Designing a minibinder against an HMG box domain-containing protein

The target is the HMG box domain-containing protein of Vitrella brassicaformis.

Target sequence: MVKKAGTSAGGSKSNGGGGVKKDPKNPKNAYFHYAASRREELKEMGIKASLINKKMGKEWREMEDEDKKPYIDMAKEDQQRYEREVEASDD

Starting binder: IMRLIRRTRRAIEARDERGYELADELIERTLEMYDSVSYRTFMMLQNTAQSFSMTLARQAAEAEAAAQ

Predicted structure:
Amino acid sequence: MVKKAGTSAGGSKSNGGGGVKKDPKNPKNAYFHYAASRREELKEMGIKASLINKKMGKEWREMEDEDKKPYIDMAKEDQQRYEREVEASDD
Amino acid sequence: IMRLIRRTRRAIEARDERGYELADELIERTLEMYDSVSYRTFMMLQNTAQSFSMTLARQAAEAEAAAQ
Repeated sequence: MVKKAGTSAGGSKSNGGGGVKKDPKNPKNAYFHYAASRREELKEMGIKASLINKKMGKEWREMEDEDKKPYIDMAKEDQQRYEREVEASDD
Repeated sequence: IMRLIRRTRRAIEARDERGYELADELIERTLEMYDSVSYRTFMMLQNTAQSFSMTLARQAAEAEAAAQ
């Protein structure tokens, strides 16, 4: 079994010093942008909660890159938004 | 949420059908934590939840192919 969590620190994030402050909202990746909207659609169609993950996972796996592009673009914009807000909130 | 991750992983490894429900719950919980956990934690949750969903989808596809 692979060890979960305990990921390496680093990347472009600035230091985490300081007290409790309002953090910018975290960026969703492409799959999570898809899941956020698709889950609502499936729930509206009456799909049981126990089947939602199965359906979304299958759909994402079968999607062509062109079909994924809107969500990939959303994730890029979200990451850029997060980075801008982090920069702005860092004195 | 660590308990949920552990339970979901165990279900996936055992090919337990409850893995689908648990993986959906993990996605729901991660979405609810959008602005209440650190960046590092949120990235880990997203990656873990997506990985579980993709593994489950792969297992389902393999089972379907074997049934033909």

All structures and binding outcomes here are computed predictions, not measurements.

1. Problem: Binder Phe42, in helix 3, rests against target Asn26 and Lys28. How does Phe42→Tyr change predicted binding? Solution: It leaves predicted binding about as is. Tyrosine keeps the Asn26 contact but loses Lys28, and its hydroxyl appears to add nothing. Phe42 stays.

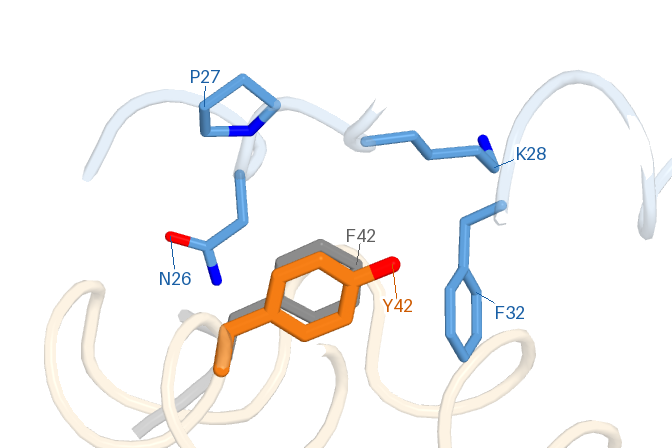
Phe42→Tyr near target Asn26 and Lys28, with the old side chain gray, the new one orange and target residues blue. Here and below, any dashes link polar atoms that lie close in one sampled model; only those that persist from model to model count as bonds in the text.

2. Problem: Binder Ala57, in helix 3, sits against target Gly57. Which way, if any, does predicted binding move with Ala57→Pro? Solution: Downward. Proline adds contact with target Lys58, and binder Asp24 reaches target Ala49, but proline lacks the amide hydrogen a helix needs and probably strains the backbone.

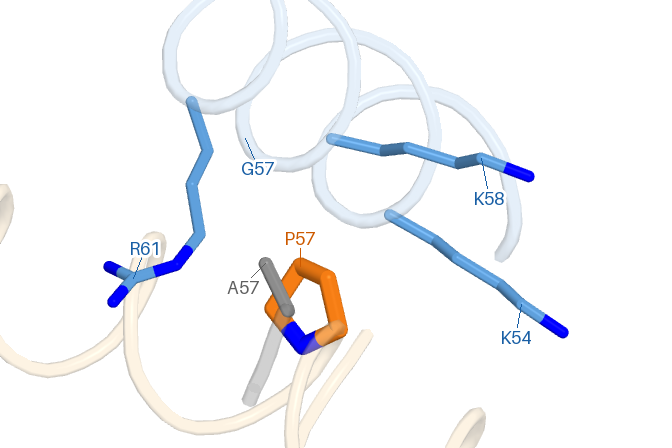
Ala57→Pro beside target Gly57 and Lys58.

3. Problem: Binder Ser53, in helix 3, touches target Tyr31 and hydrogen-bonds to target Asn53. What does Ser53→Thr do to the modelled strength of the complex? Solution: Strengthens it, giving a new running best. Threonine leaves Tyr31 but keeps the bond and nestles against Asn53, so its extra methyl may improve the local fit.

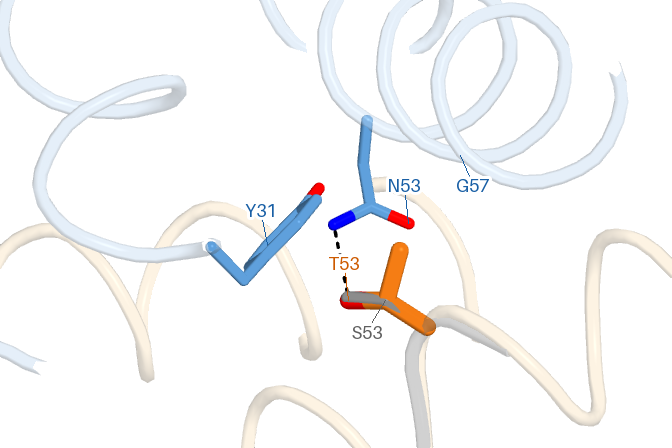
Ser53→Thr with target Tyr31 and Asn53.

4. Problem: Binder Thr53 now touches and bonds to target Asn53. Explain briefly how Thr53→Tyr changes predicted binding. Solution: It erodes it severely. Tyrosine reaches target Tyr31, Met56 and Gly57, bonding to the Gly57 backbone, but gives up Asn53. Binder Tyr34 also loses its backbone pairing with target Asn26, suggesting that the bulky ring displaces the binder.

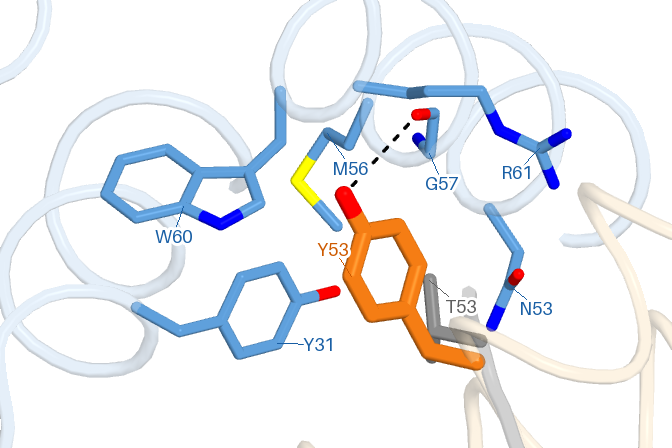
Thr53→Tyr among target Tyr31, Asn53, Met56 and Gly57.

5. Problem: Binder Tyr34, in a loop, lies against target Lys25, Asn26 and Lys28, its backbone hydrogen-bonded to Asn26. Indicate the direction of any predicted change for Tyr34→Thr. Solution: Upward: modelled binding improves, and this variant becomes the running best. The packing disappears while the backbone bonds survive. A compact side chain may let the loops meet more comfortably.

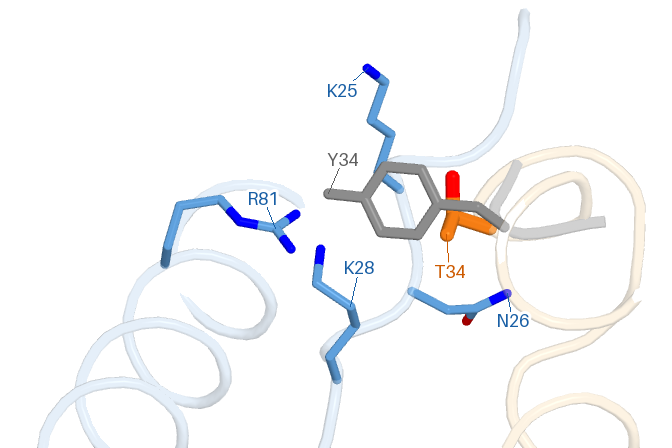
Tyr34→Thr beside target Lys25, Asn26 and Lys28.

6. Problem: Binder Tyr39, in helix 3, contacts target Pro27 and Tyr82 and hydrogen-bonds to target Gln79. What does Tyr39→Ser do to predicted affinity? Solution: Nothing notable, so Tyr39 stays. Serine only grazes target Asn26 and Tyr82. Binder Met43 and Thr53 lose some packing, while binder Thr34 gains a bond to the Asn26 backbone. The ring seems dispensable.

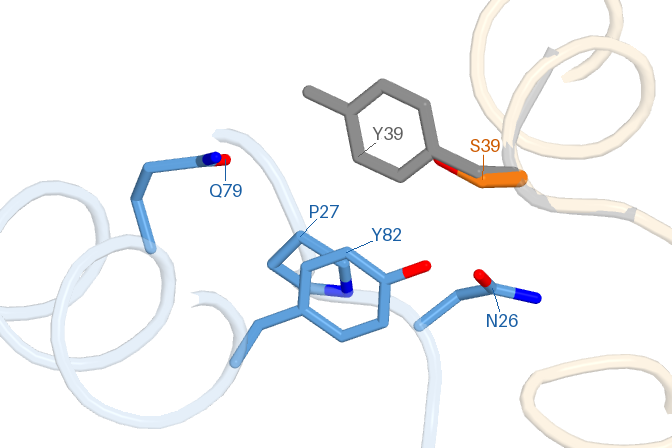
Tyr39→Ser with target Pro27, Gln79 and Tyr82.

7. Problem: Binder Leu31, in helix 2, leans on target Phe32 and Ala36. How does Leu31→Met affect computed binding? Solution: It leaves it much the same, and Leu31 is retained. Methionine also reaches target Ala35, while binder Phe42 and Thr53 lose some packing. Either hydrophobic chain apparently suits this nonpolar patch.

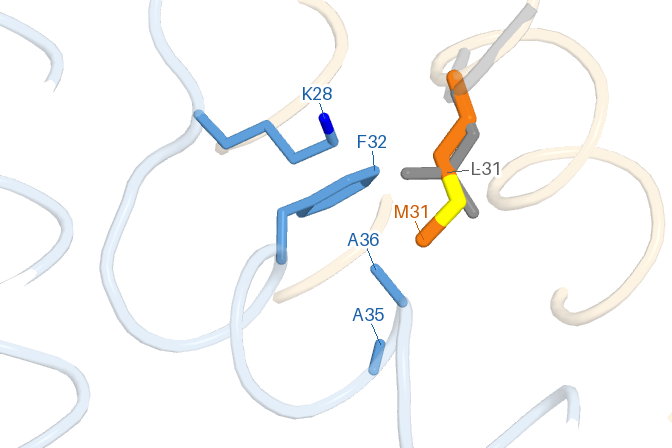
Leu31→Met near target Phe32, Ala35 and Ala36.

8. Problem: Binder Glu21, in helix 2, touches target Ser50. For Glu21→Thr, give the direction of any change in predicted binding. Solution: No clear shift, so Glu21 stays. Threonine makes only faint contact with target Ala49 and Ser50, which suggests that neither length nor charge matters much here.

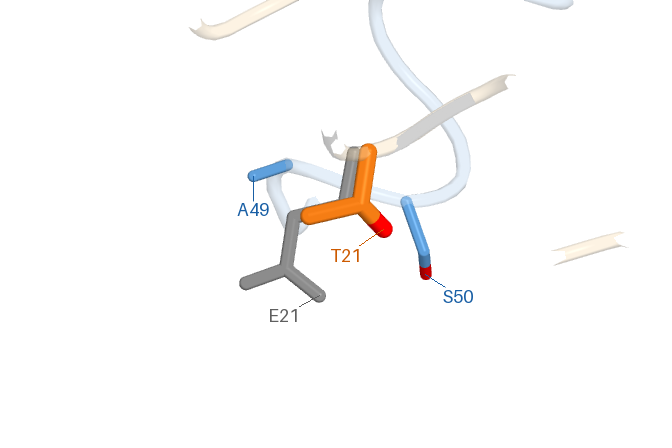
Glu21→Thr beside target Ala49 and Ser50.

9. Problem: Binder Tyr20, in helix 2, lies along target Ser50 and Lys54. What does Tyr20→Arg do to the predicted strength of the complex? Solution: Weakens it. Arginine touches the same residues, though binder Thr53 loses its packing against target Asn53. A ring probably suits the hydrocarbon stem of Lys54 better than a flexible, like-charged chain.

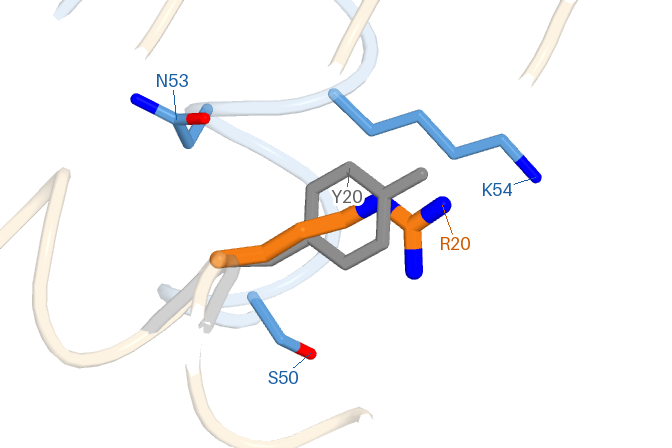
Tyr20→Arg with target Ser50, Asn53 and Lys54.

10. Problem: Binder Tyr39 still meets target Pro27, Gln79 and Tyr82. Explain how Tyr39→His changes modelled binding. Solution: It leaves it about as is and is not adopted. Histidine keeps Pro27 and Tyr82 and bonds to target Asn26 instead of Gln79, while binder Met43 loses its packing against Pro27. The trade appears even.

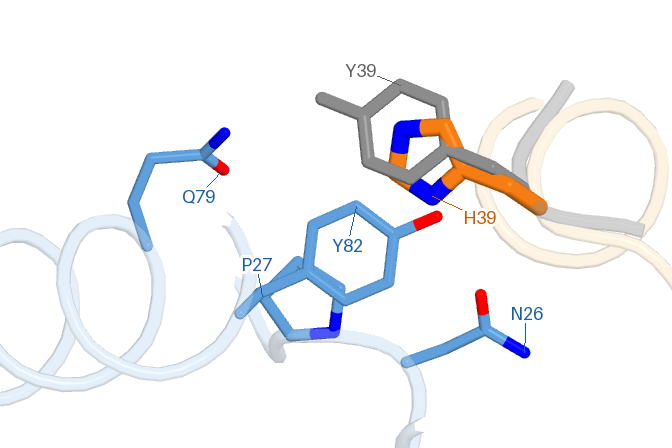
Tyr39→His among target Asn26, Pro27, Gln79 and Tyr82.

11. Problem: Binder Ala49, in helix 3, sits against target Phe32. Which way, if any, does Ala49→Asp move predicted binding? Solution: Steeply downward. No reliable bound arrangement emerges, so new contacts cannot be assigned. A likely cause is the cost of burying a larger, charged group against an aromatic ring.

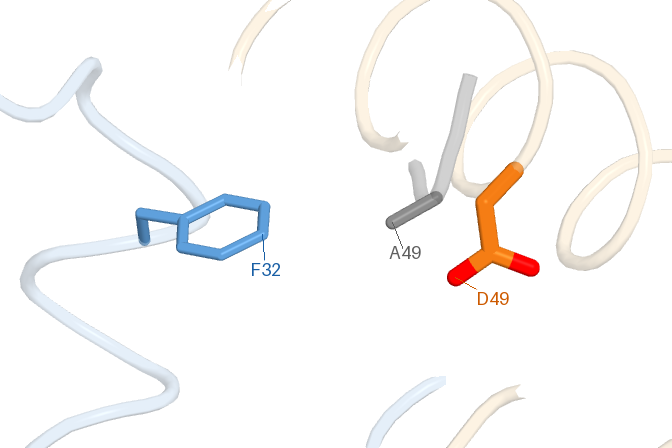
Ala49→Asp overlaid on the earlier design's structure, beside target Phe32.

12. Problem: Binder Thr34 holds target Asn26 through backbone hydrogen bonds. What does Thr34→His do to computed affinity? Solution: Weakens it. Histidine preserves those bonds and adds contact with target Lys25, so the contacts alone do not explain the loss. As with tyrosine, a ring may fit this loop less well.

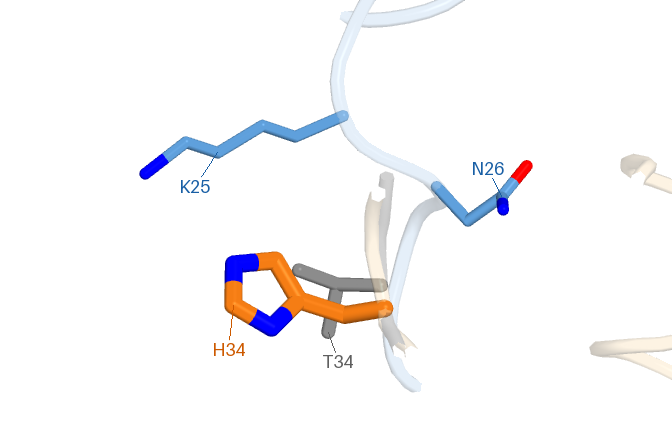
Thr34→His near target Lys25 and Asn26.

13. Problem: Binder Asp24, in helix 2, forms a salt bridge with target Arg39 and touches target Ala49. How does Asp24→Glu change predicted binding? Solution: It boosts it, and the mutation joins the running best. Glutamate keeps those partners, touches target Ile52 and Asn53, and hydrogen-bonds to Asn53. Its longer reach apparently outweighs the loss of binder Glu28's salt bridge to Arg39 and binder Thr53's packing against Asn53.

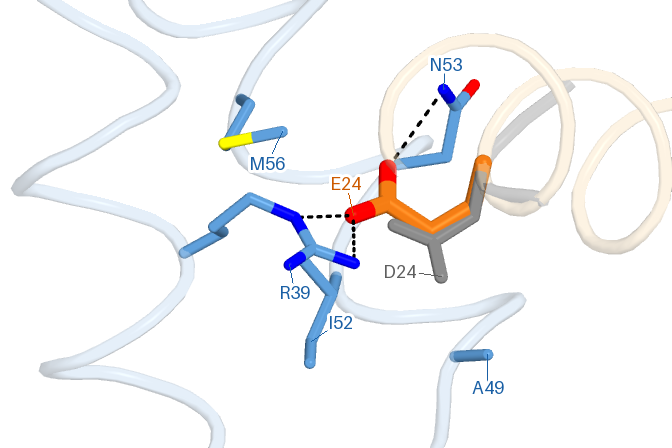
Asp24→Glu among target Arg39, Ala49, Ile52 and Asn53.

14. Problem: Binder Tyr20 still rests on target Ser50 and Lys54. Indicate the direction of any predicted change for Tyr20→Asp. Solution: Downward: modelled binding deteriorates sharply. Aspartate touches Lys54 and bonds to its backbone and to target Asn53, and binder Glu28 and Thr53 recover their lost contacts. However, binder Glu24 loses target Ala49 and its Asn53 bond. Removing the ring and placing a competing acid near Glu24 may both hurt.

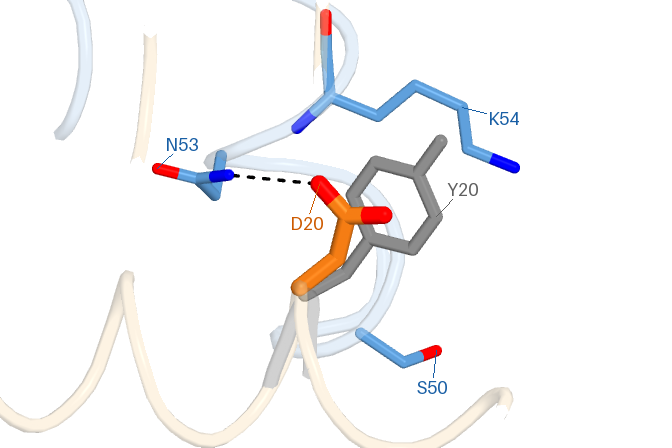
Tyr20→Asp with target Ser50, Asn53 and Lys54.

15. Problem: Binder Thr34 remains bonded through its backbone to target Asn26. With binder Glu24 in place, what does the reversal Thr34→Tyr do to the complex's modelled strength? Solution: Weakens it. The ring again meets target Lys25, Asn26 and Lys28, but the backbone-to-backbone bond disappears and binder Asp35 leaves Lys25. Close loop pairing seems worth more than added packing.

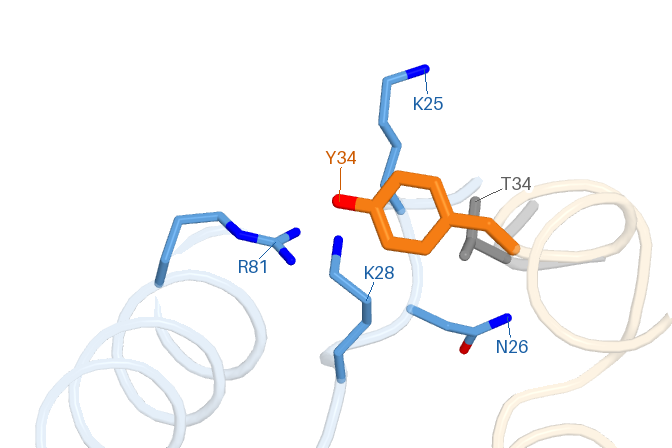
Thr34→Tyr beside target Lys25, Asn26 and Lys28.

16. Problem: Binder Met43, in helix 3, brushes target Pro27. How does Met43→Tyr affect predicted binding? Solution: It leaves it essentially unchanged, so Met43 stays. Tyrosine finds no lasting partner on the target, suggesting that this position is peripheral.

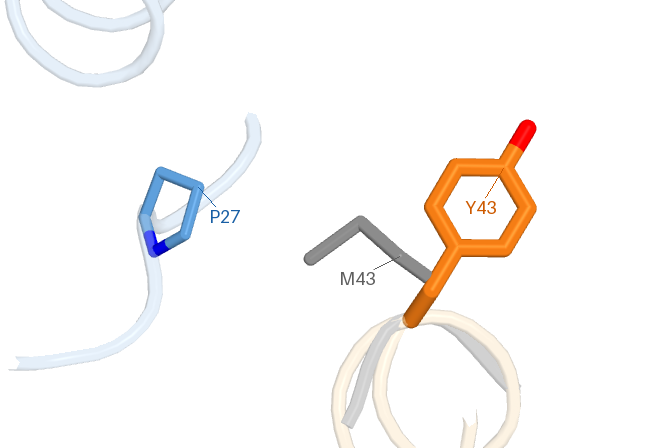
Met43→Tyr near target Pro27.

17. Problem: Binder Met54, in helix 3, nestles against target Tyr31, Gly57 and Trp60. In which direction, if any, does Met54→Val shift computed binding? Solution: Downward. Valine makes no consistent contact with the target, and binder Glu24 loses its bond to target Asn53. Valine is probably too short to reach the aromatic patch.

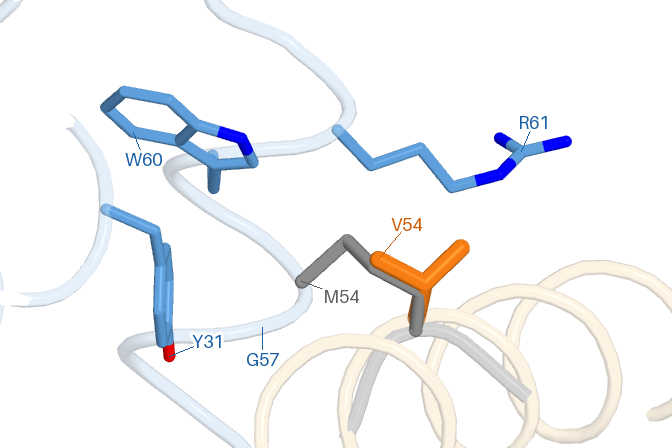
Met54→Val with target Tyr31, Gly57 and Trp60.

18. Problem: Binder Tyr39 touches target Pro27 and Tyr82 and bonds to target Gln79. What does Tyr39→Asn do to predicted affinity? Solution: Nothing notable, and tyrosine is kept. Asparagine contacts Tyr82 and bonds to target Asn26, while binder Gln46 loses its bond to the Pro27 backbone. This site seems to accept varied polar residues.

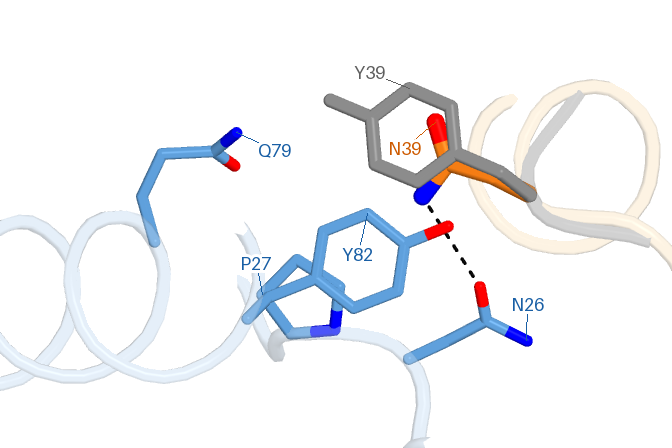
Tyr39→Asn among target Asn26, Pro27, Gln79 and Tyr82.

19. Problem: Binder Glu28, in helix 2, lies against target Arg39. Explain how Glu28→Val changes predicted binding. Solution: It erodes it. Valine only skims Arg39, and binder Glu24 loses its hold on target Asn53. Even without a salt bridge, Glu28 may offer a helpful opposite charge, and valine is also less suited to a helix.

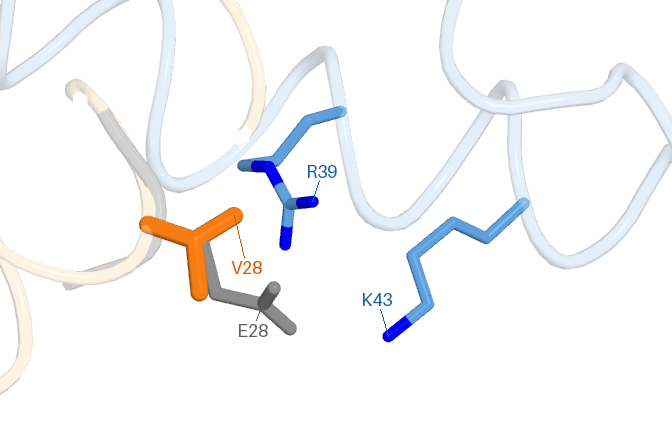
Glu28→Val near target Arg39 and Lys43.

The best design overall carries Asp24→Glu/Tyr34→Thr/Ser53→Thr and is predicted to bind far better than the starting binder, with a confidently modelled interface.

Final binder: IMRLIRRTRRAIEARDERGYELAEELIERTLEMTDSVSYRTFMMLQNTAQSFTMTLARQAAEAEAAAQ

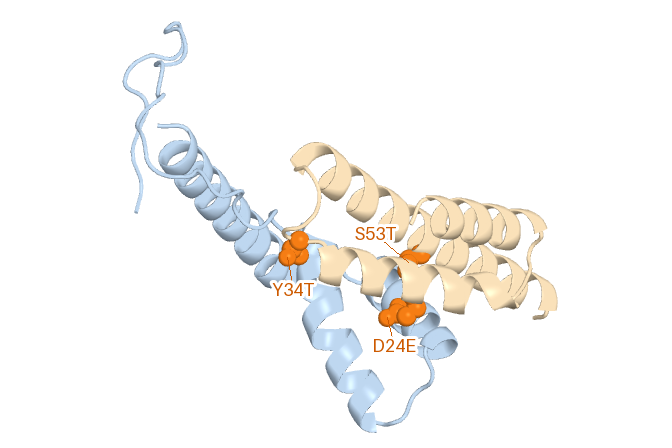
The final complex, with the target pale blue, the binder pale orange and the side chains changed from the start as orange spheres.

The predictions favor a nonpolar center. Binder Ile27, Thr30, Leu31 and Ala49 surround target Phe32, with methionine tolerated at 31 and alanine strongly preferred to aspartate at 49. A long hydrophobic chain at binder position 54 reaches target Tyr31 and Trp60.

Around that center, they favor polar side chains of well-matched size. Binder Glu24 spans target Arg39 and Asn53, binder Glu28 flanks Arg39, and binder Thr53 bonds to Asn53. Binder Thr34 pairs its backbone with target Asn26, while the ring of binder Tyr20 covers target Ser50 and Lys54. Binder Gln46 and Gln50 hydrogen-bond to target Asn29, though no variant tests them.

On the binder, positions 21, 39, 42 and 43 tolerate the mutations tried. The predictions favor avoiding charge at 20 and 49, rings at 34 and 53, valine at 28 and 54, and proline at 57, even where such a mutation adds contacts.